# A nanobody against a DUF861 domain-containing protein

A tryptophan sits on a strand of our target, a DUF861 domain-containing protein from Actinomycetota, offering a broad aromatic surface in a site that also holds several acidic side chains. What should a nanobody set against it?

Target: MSSRILWSSGTLEHESLPDGQVREGSPTTAVWEAPVADLSCGLWEHTVGVSTDVESAEIFVVLSGRARIEIEGQDPLEVGPGDVVELAAGARTVWHVSQTLRKFWVMP

Starting nanobody: EVQLVESGGGVVQPGGSLRLSCVASRIELLVKYLAWYRQTPGNQRDWLATISKNDKAIYADSVKGRFTVSRDNAKNTVYLQMNSLRPEDTALYYCRDQPTNYWGQGTLVTVSS

Modelled complex:
Amino acid sequence: MSSRILWSSGTLEHESLPDGQVREGSPTTAVWEAPVADLSCGLWEHTVGVSTDVESAEIFVVLSGRARIEIEGQDPLEVGPGDVVELAAGARTVWHVSQTLRKFWVMP
Amino acid sequence: EVQLVESGGGVVQPGGSLRLSCVASRIELLVKYLAWYRQTPGNQRDWLATISKNDKAIYADSVKGRFTVSRDNAKNTVYLQMNSLRPEDTALYYCRDQPTNYWGQGTLVTVSS
């Protein structure tokens, strides 16, 4: 395997969220999974709106956008570009995305 | 588009065992982070376990030691082996392609005497 650029283009292909995961607006998400062996990492993007999820373990860095992430049992996180965030497996979240947010994520 | 189909649910006595299957189509098996969740009526889904591309698995504390997730790449299938089942394990069990919001339809497990 040689060294290479995995991503440099700007747009991602979005899909609607399942209705049961939308609380406000009509947000969409996009996922790009890096084509690398032995790592699970990639990009994720969420347009303006409010959605819910139950998370798997991950660490991410916000590349652009802004959100407030409510997490059951703890104070919410206010996230924006450059923030490095850890989500615990099983965390019950509500994402209030105020500016379309793109993150680079790694799952262990 | 990804399709996930769970199977293997049924009725068992407390202390019993079941093995659930999640068959993936339209994705390469070699695929992907797959996760198991479960849901009881009136509640949000709970995360149970995730298996990585390298067959590393992580488990929720509530099932650790009793449930084991595994993968058979040749059959494009992920399994959840459930042992020492308890009445509180009664739920609809789902698999998920973890980076996405692609869910299966669920398979029902009932643990009762």

All structures here are models, and every outcome is a prediction drawn from them, with nothing measured. Numbering runs sequentially along each chain, without an antibody scheme. That tryptophan is target W105, and residues belong to the nanobody unless assigned to the target. Each variant is built on the running best and compared with it, beginning with the starting design.

## The CDR3 loop and its neighbors

K32 forms a salt bridge with target E33, and P99 rests on target W105 and M107. What happens with K32Y and P99Y? The pair is predicted to weaken binding greatly. Y99 reaches target V31, W44 and E58 as well, but Y32 only grazes target E33. The added aromatic contact probably cannot repay the lost charge pair.

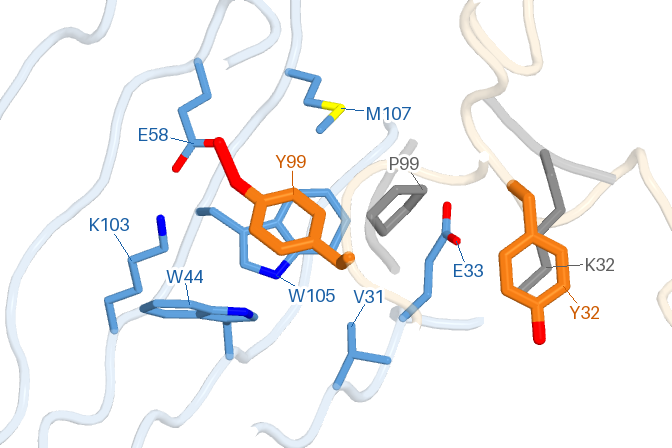
P99Y and K32Y near target E33, W44 and W105, with old side chains gray, new ones orange and target residues blue. Throughout, dashed lines are the polar contacts of just the one model drawn; a bond that most other predictions lack is treated as absent in the text.

N101 lies against target P18 and hydrogen-bonds to target Q21, while Y102 packs against and hydrogen-bonds to target E15. How do N101S and Y102L fare? They score below the running best. Neither keeps a steady contact, presumably because serine is too short and leucine has no hydrogen-bond donor on its side chain.

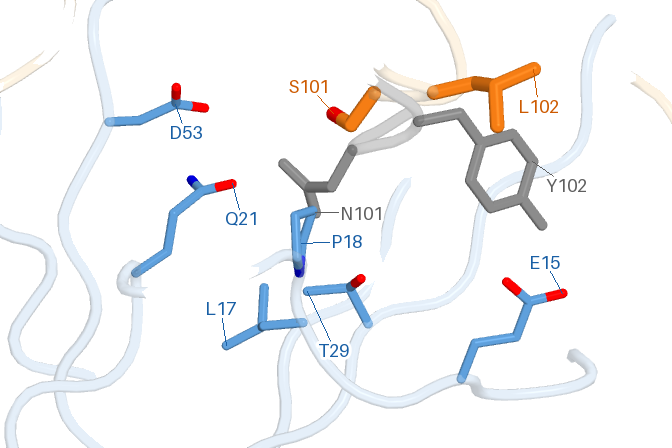
N101S and Y102L beside target E15, P18 and Q21.

S52 brushes target P108, R96 pairs with target D53 and hydrogen-bonds to the backbone of target V54, and Y102 meets target E15. What do S52G, R96G and Y102F do? They are computed to be highly unfavorable. The model finds no reliable placement for the nanobody, so the new contacts are unknown, although losing arginine's charge is a plausible contributor.

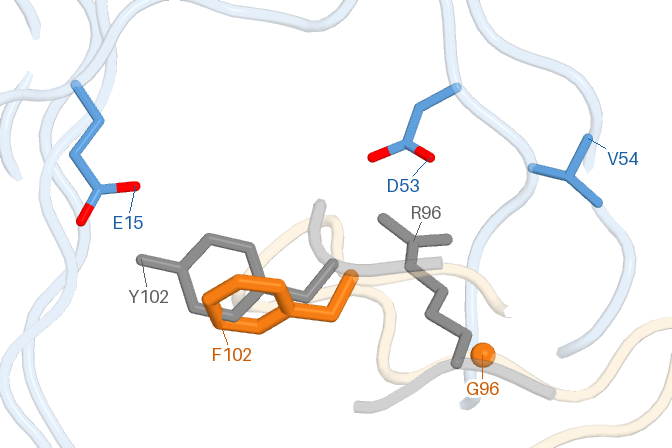
R96G and Y102F with target E15, D53 and V54.

Q98 packs against target S56 and M107, next to P99 on target W105. And if we make Q98N and P99I? The variant is predicted to weaken binding. I99 adds contact with target E33, but the shorter N98 misses target M107, and T100 and N101 lose their partners. The loop seems to sit less well as a whole.

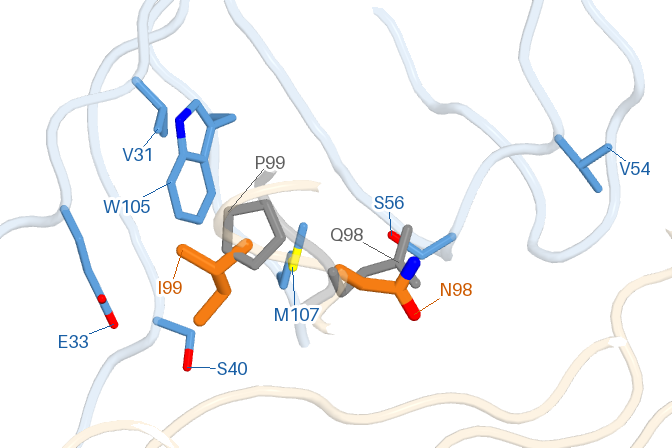
P99I and Q98N near target E33, S56, W105 and M107.

Return to R96, on target D53 and V54, and Y102, on target E15. What follows from R96K and Y102A? This pair scores below the running best. Lysine keeps the salt bridge without the backbone hydrogen bond, and alanine makes no steady contact. Either loss could be responsible.

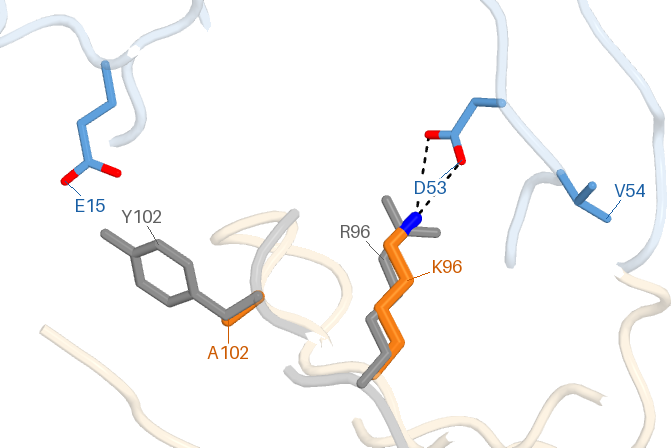
R96K and Y102A with target E15, D53 and V54.

## CDR1 and the base of CDR3

L30 and V31 have no steady target contact, while Y33 packs against target S40 and M107 and hydrogen-bonds to the backbone of target P108. What about L30R, V31G and Y33P? Together they are predicted to strengthen binding, and the variant becomes the running best. P33 keeps the packing without the hydrogen bond, R30 and G31 still have no steady partner, and K53 gains contact with target A37. The contacts hardly explain the gain, which may come from loop shape.

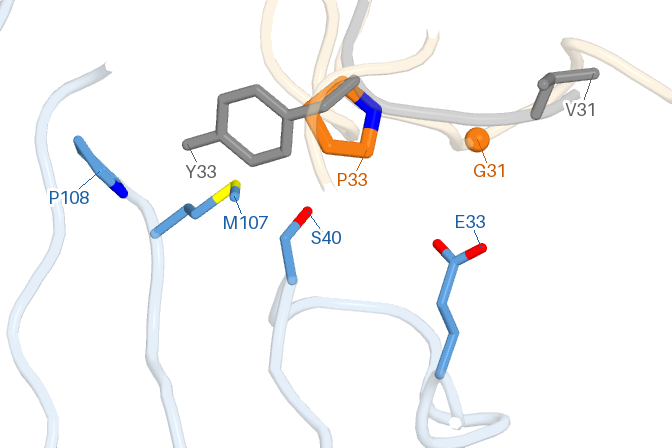
Y33P and V31G near target S40, M107 and P108.

R96 pairs with target D53, whereas D97 sits close to a like charge, target E33. How does R96S with D97F compare? It is computed to be strongly unfavorable. F97 packs against target E33, but S96 has no steady contact, the nanobody shifts, and K53 loses its backbone hydrogen bonds. Any relief from repulsion is probably outweighed by the missing salt bridge.

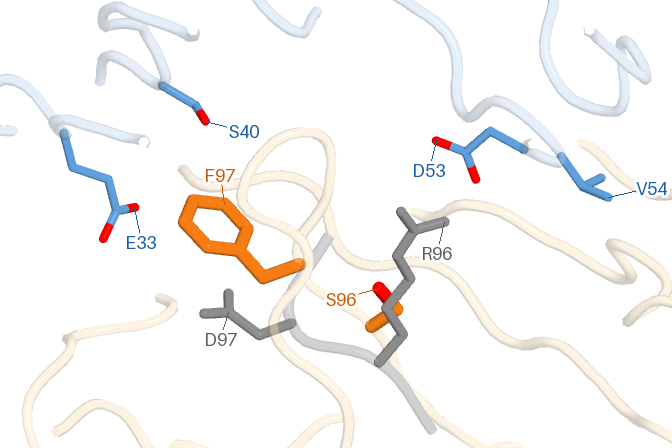
D97F and R96S with target E33, D53 and V54.

## CDR2

N54 hydrogen-bonds to the backbone of target D38, and I58 just grazes target A57. What do you expect from N54D and I58V? The variant scores about level with the running best and is not kept. Neither new residue has a steady contact, which suggests that the old ones contribute little here.

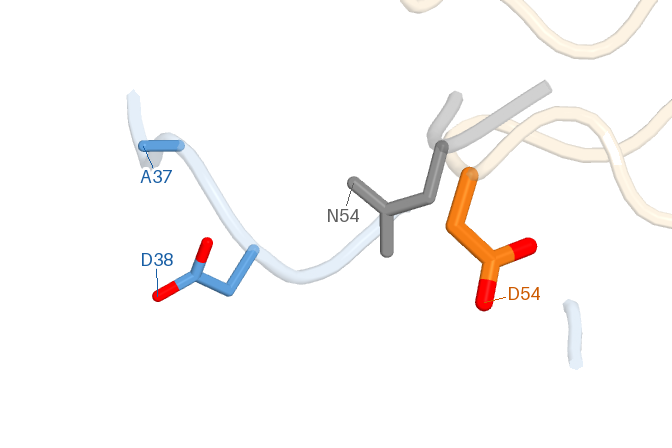
N54D beside target A37 and D38.

T50 hydrogen-bonds to target S56, and S52 lightly touches target P108. Where do T50I and S52T lead? They are computed to be favorable, and both carry forward into the running best. I50 scarcely meets target S56, but W47 now packs against it and supplies a hydrogen bond. T52 and I58 both settle on target P108, although P33 leaves target S40. Closer nonpolar packing is a likely reason, with the credit undivided between the changes.

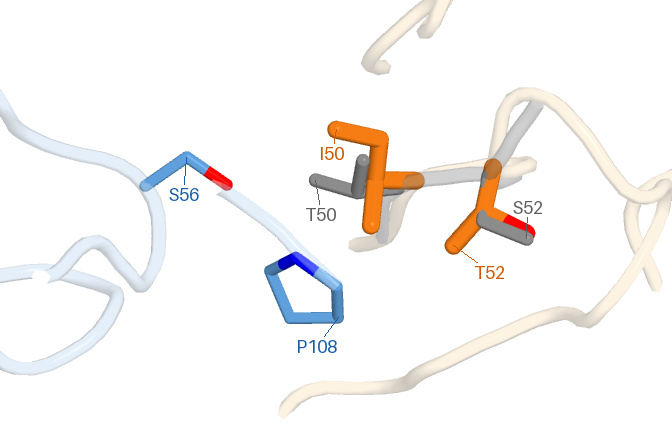
T50I and S52T with target S56 and P108.

## Around position 99

In the running best, K32 still pairs with target E33, and P99 lies on target E33 and W105. What comes of K32R and P99I? They are predicted to weaken binding. Both keep their partners, while Q98 trades packing for a hydrogen bond at target S56 and K53 leaves target S40. These small shifts offer no clear explanation, though proline's rigidity may matter.

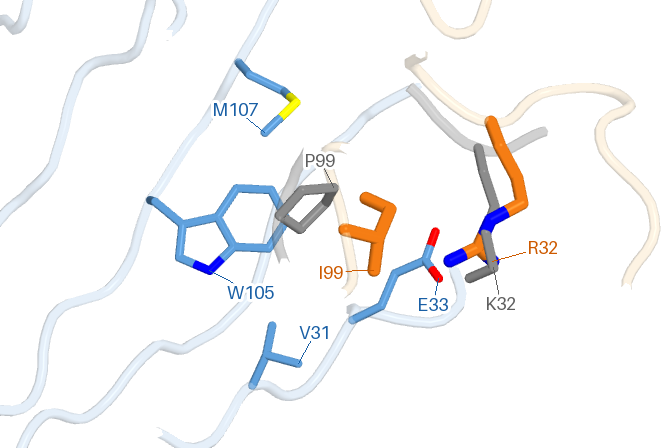
P99I and K32R near target E33 and W105.

With P99 on target E33 and W105, and Y102 on target E15, what is the effect of P99D and Y102F? The variant scores far below the running best. D99 puts a negative charge beside target E33, and F102, lacking a hydroxyl, only skims target E15. W47 and T52 also lose their newly gained contacts. Repulsion and the lost hydrogen bonds probably both count.

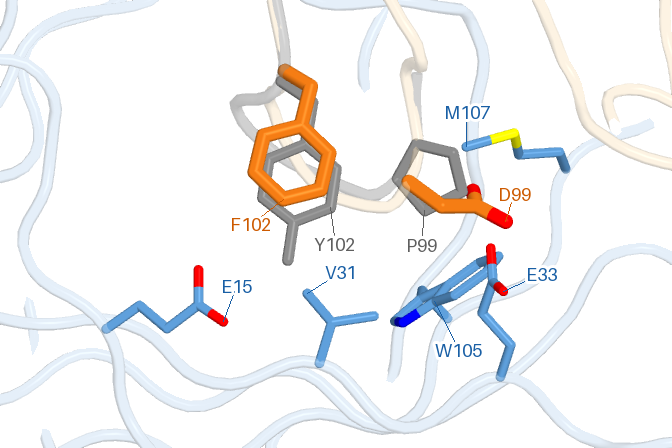
P99D and Y102F with target E15, E33 and W105.

N101 still touches target P18 and Q21, two positions along from P99 on target W105. How do P99I and N101E turn out? The combination is computed to be unfavorable. I99 keeps proline's partners, but E101 leaves its own for a hydrogen bond with target W44. That brings it close to target D53, where like charges probably repel.

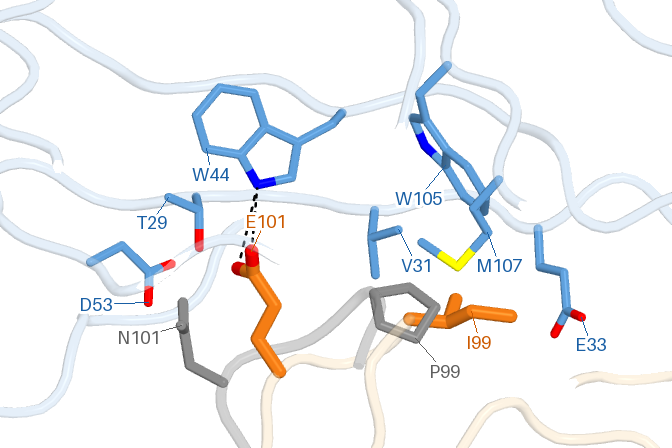
P99I and N101E near target W44, D53 and W105.

## Position 53 and the surrounding loops

K53 hydrogen-bonds to the backbone of target V36 and L39 and packs along target A37, L39 and S40. I50 grazes target S56, and P99 covers target W105. What if we combine I50T, K53R and P99I? They are predicted to weaken binding sharply. T50 regains its hydrogen bond to target S56 as W47 lets go of that residue, R53 misses target V36, and I99 packs as proline does. Disturbing the fit around CDR2 may account for much of the drop.

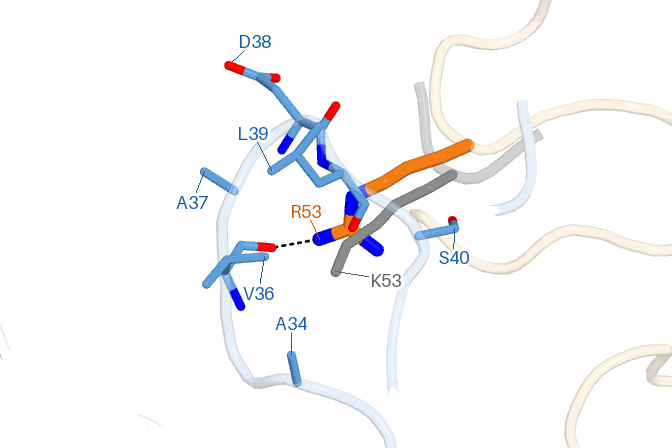
K53R beside target V36, D38, L39 and S40.

T52 rests on target P108, K53 holds the backbone of target V36 and L39, and Q98 touches target S56 and M107. What about T52L, K53R and Q98E? The result falls far below the running best. L52 moves to target M107, R53 keeps both backbone bonds, and E98 adds a hydrogen bond to target S56. The contacts leave the drop largely unexplained, though extra bulk or another acid could be costly.

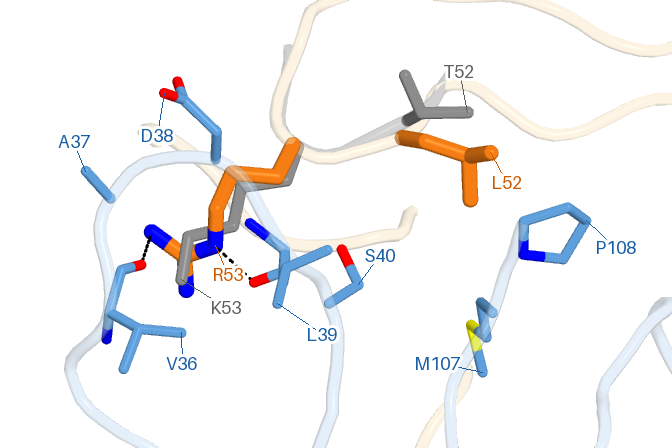
K53R and T52L with target V36, L39, M107 and P108.

K32 pairs with target E33, P33 packs against target M107, and N101 meets target P18 and Q21. How do K32Q, P33S and N101R perform? They are computed to be very unfavorable. Q32 loses the salt bridge, and S33 trades packing for a hydrogen bond to the backbone of target P108. R101 pairs with target E58 but approaches the positive target K103. The new polar contacts apparently fail to replace the old arrangement.

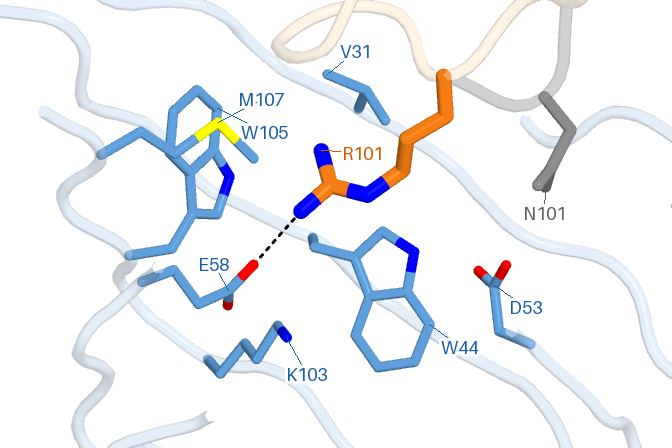
N101R among target W44, E58 and K103.

Take K53 on the target loop around L39, P99 on target W105, and N101 on target P18 and Q21. What do K53R, P99I and N101E give together? This variant scores far below the running best. R53 gains a salt bridge with target E33 but loses target V36, I99 keeps its partners, E101 again nears target D53, and W47 leaves target S56. Since P99I and N101E cost less on their own, arginine probably adds a penalty despite its new bonds.

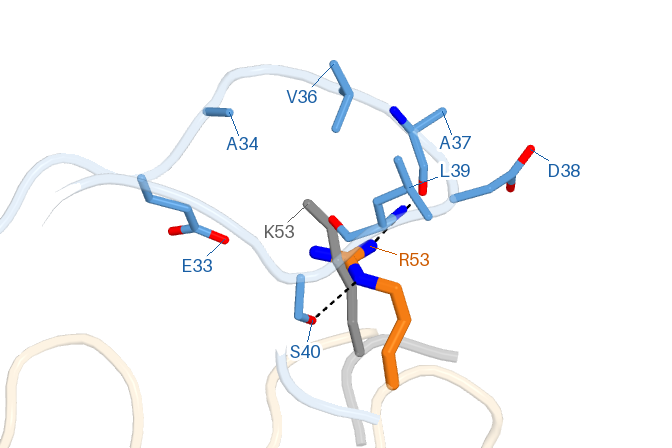
K53R with target E33, A37, L39 and S40.

## What the target wants

The best design overall carries L30R, V31G, Y33P, T50I and S52T. It scores far above the start, and its interface is predicted with confidence.

Final nanobody: EVQLVESGGGVVQPGGSLRLSCVASRIELRGKPLAWYRQTPGNQRDWLAIITKNDKAIYADSVKGRFTVSRDNAKNTVYLQMNSLRPEDTALYYCRDQPTNYWGQGTLVTVSS

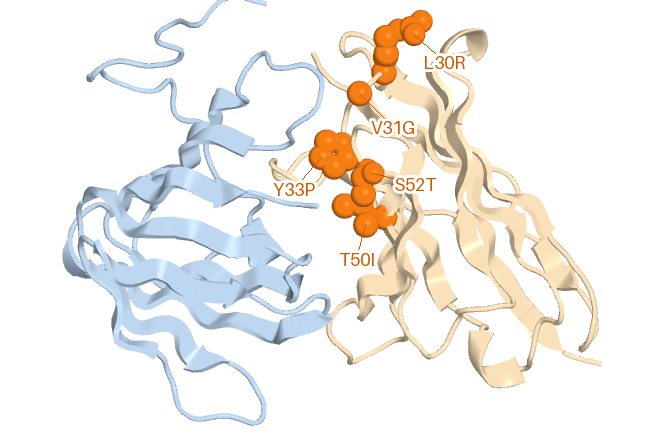
The whole final complex, with the target pale blue, the nanobody pale orange and side chains that differ from the start as orange spheres.

The predictions favor positive side chains opposite the target's acids, with K32 at target E33 and R96 at target D53, and lysine at 53 to hydrogen-bond to the target's loop backbone. They favor compact packing from P33 on target M107, T52 on target P108 and P99 on target W105. A nonpolar I50 accompanies W47's hold on target S56. Neutral hydrogen-bonding side chains suit 101 and 102, with asparagine at target Q21 and tyrosine at target E15.

The framework contributes too, though it is never varied: Y37 meets target V54, Q44 through D46 engage target R92, and W103 hydrogen-bonds to target Q21.

The predictions argue against new acids near target E33 or D53, arginine at 53, and replacing K32, R96, P99, N101 or Y102. Because the changes come in groups, most of these preferences are inferences, and a variant that gains contacts can still score lower.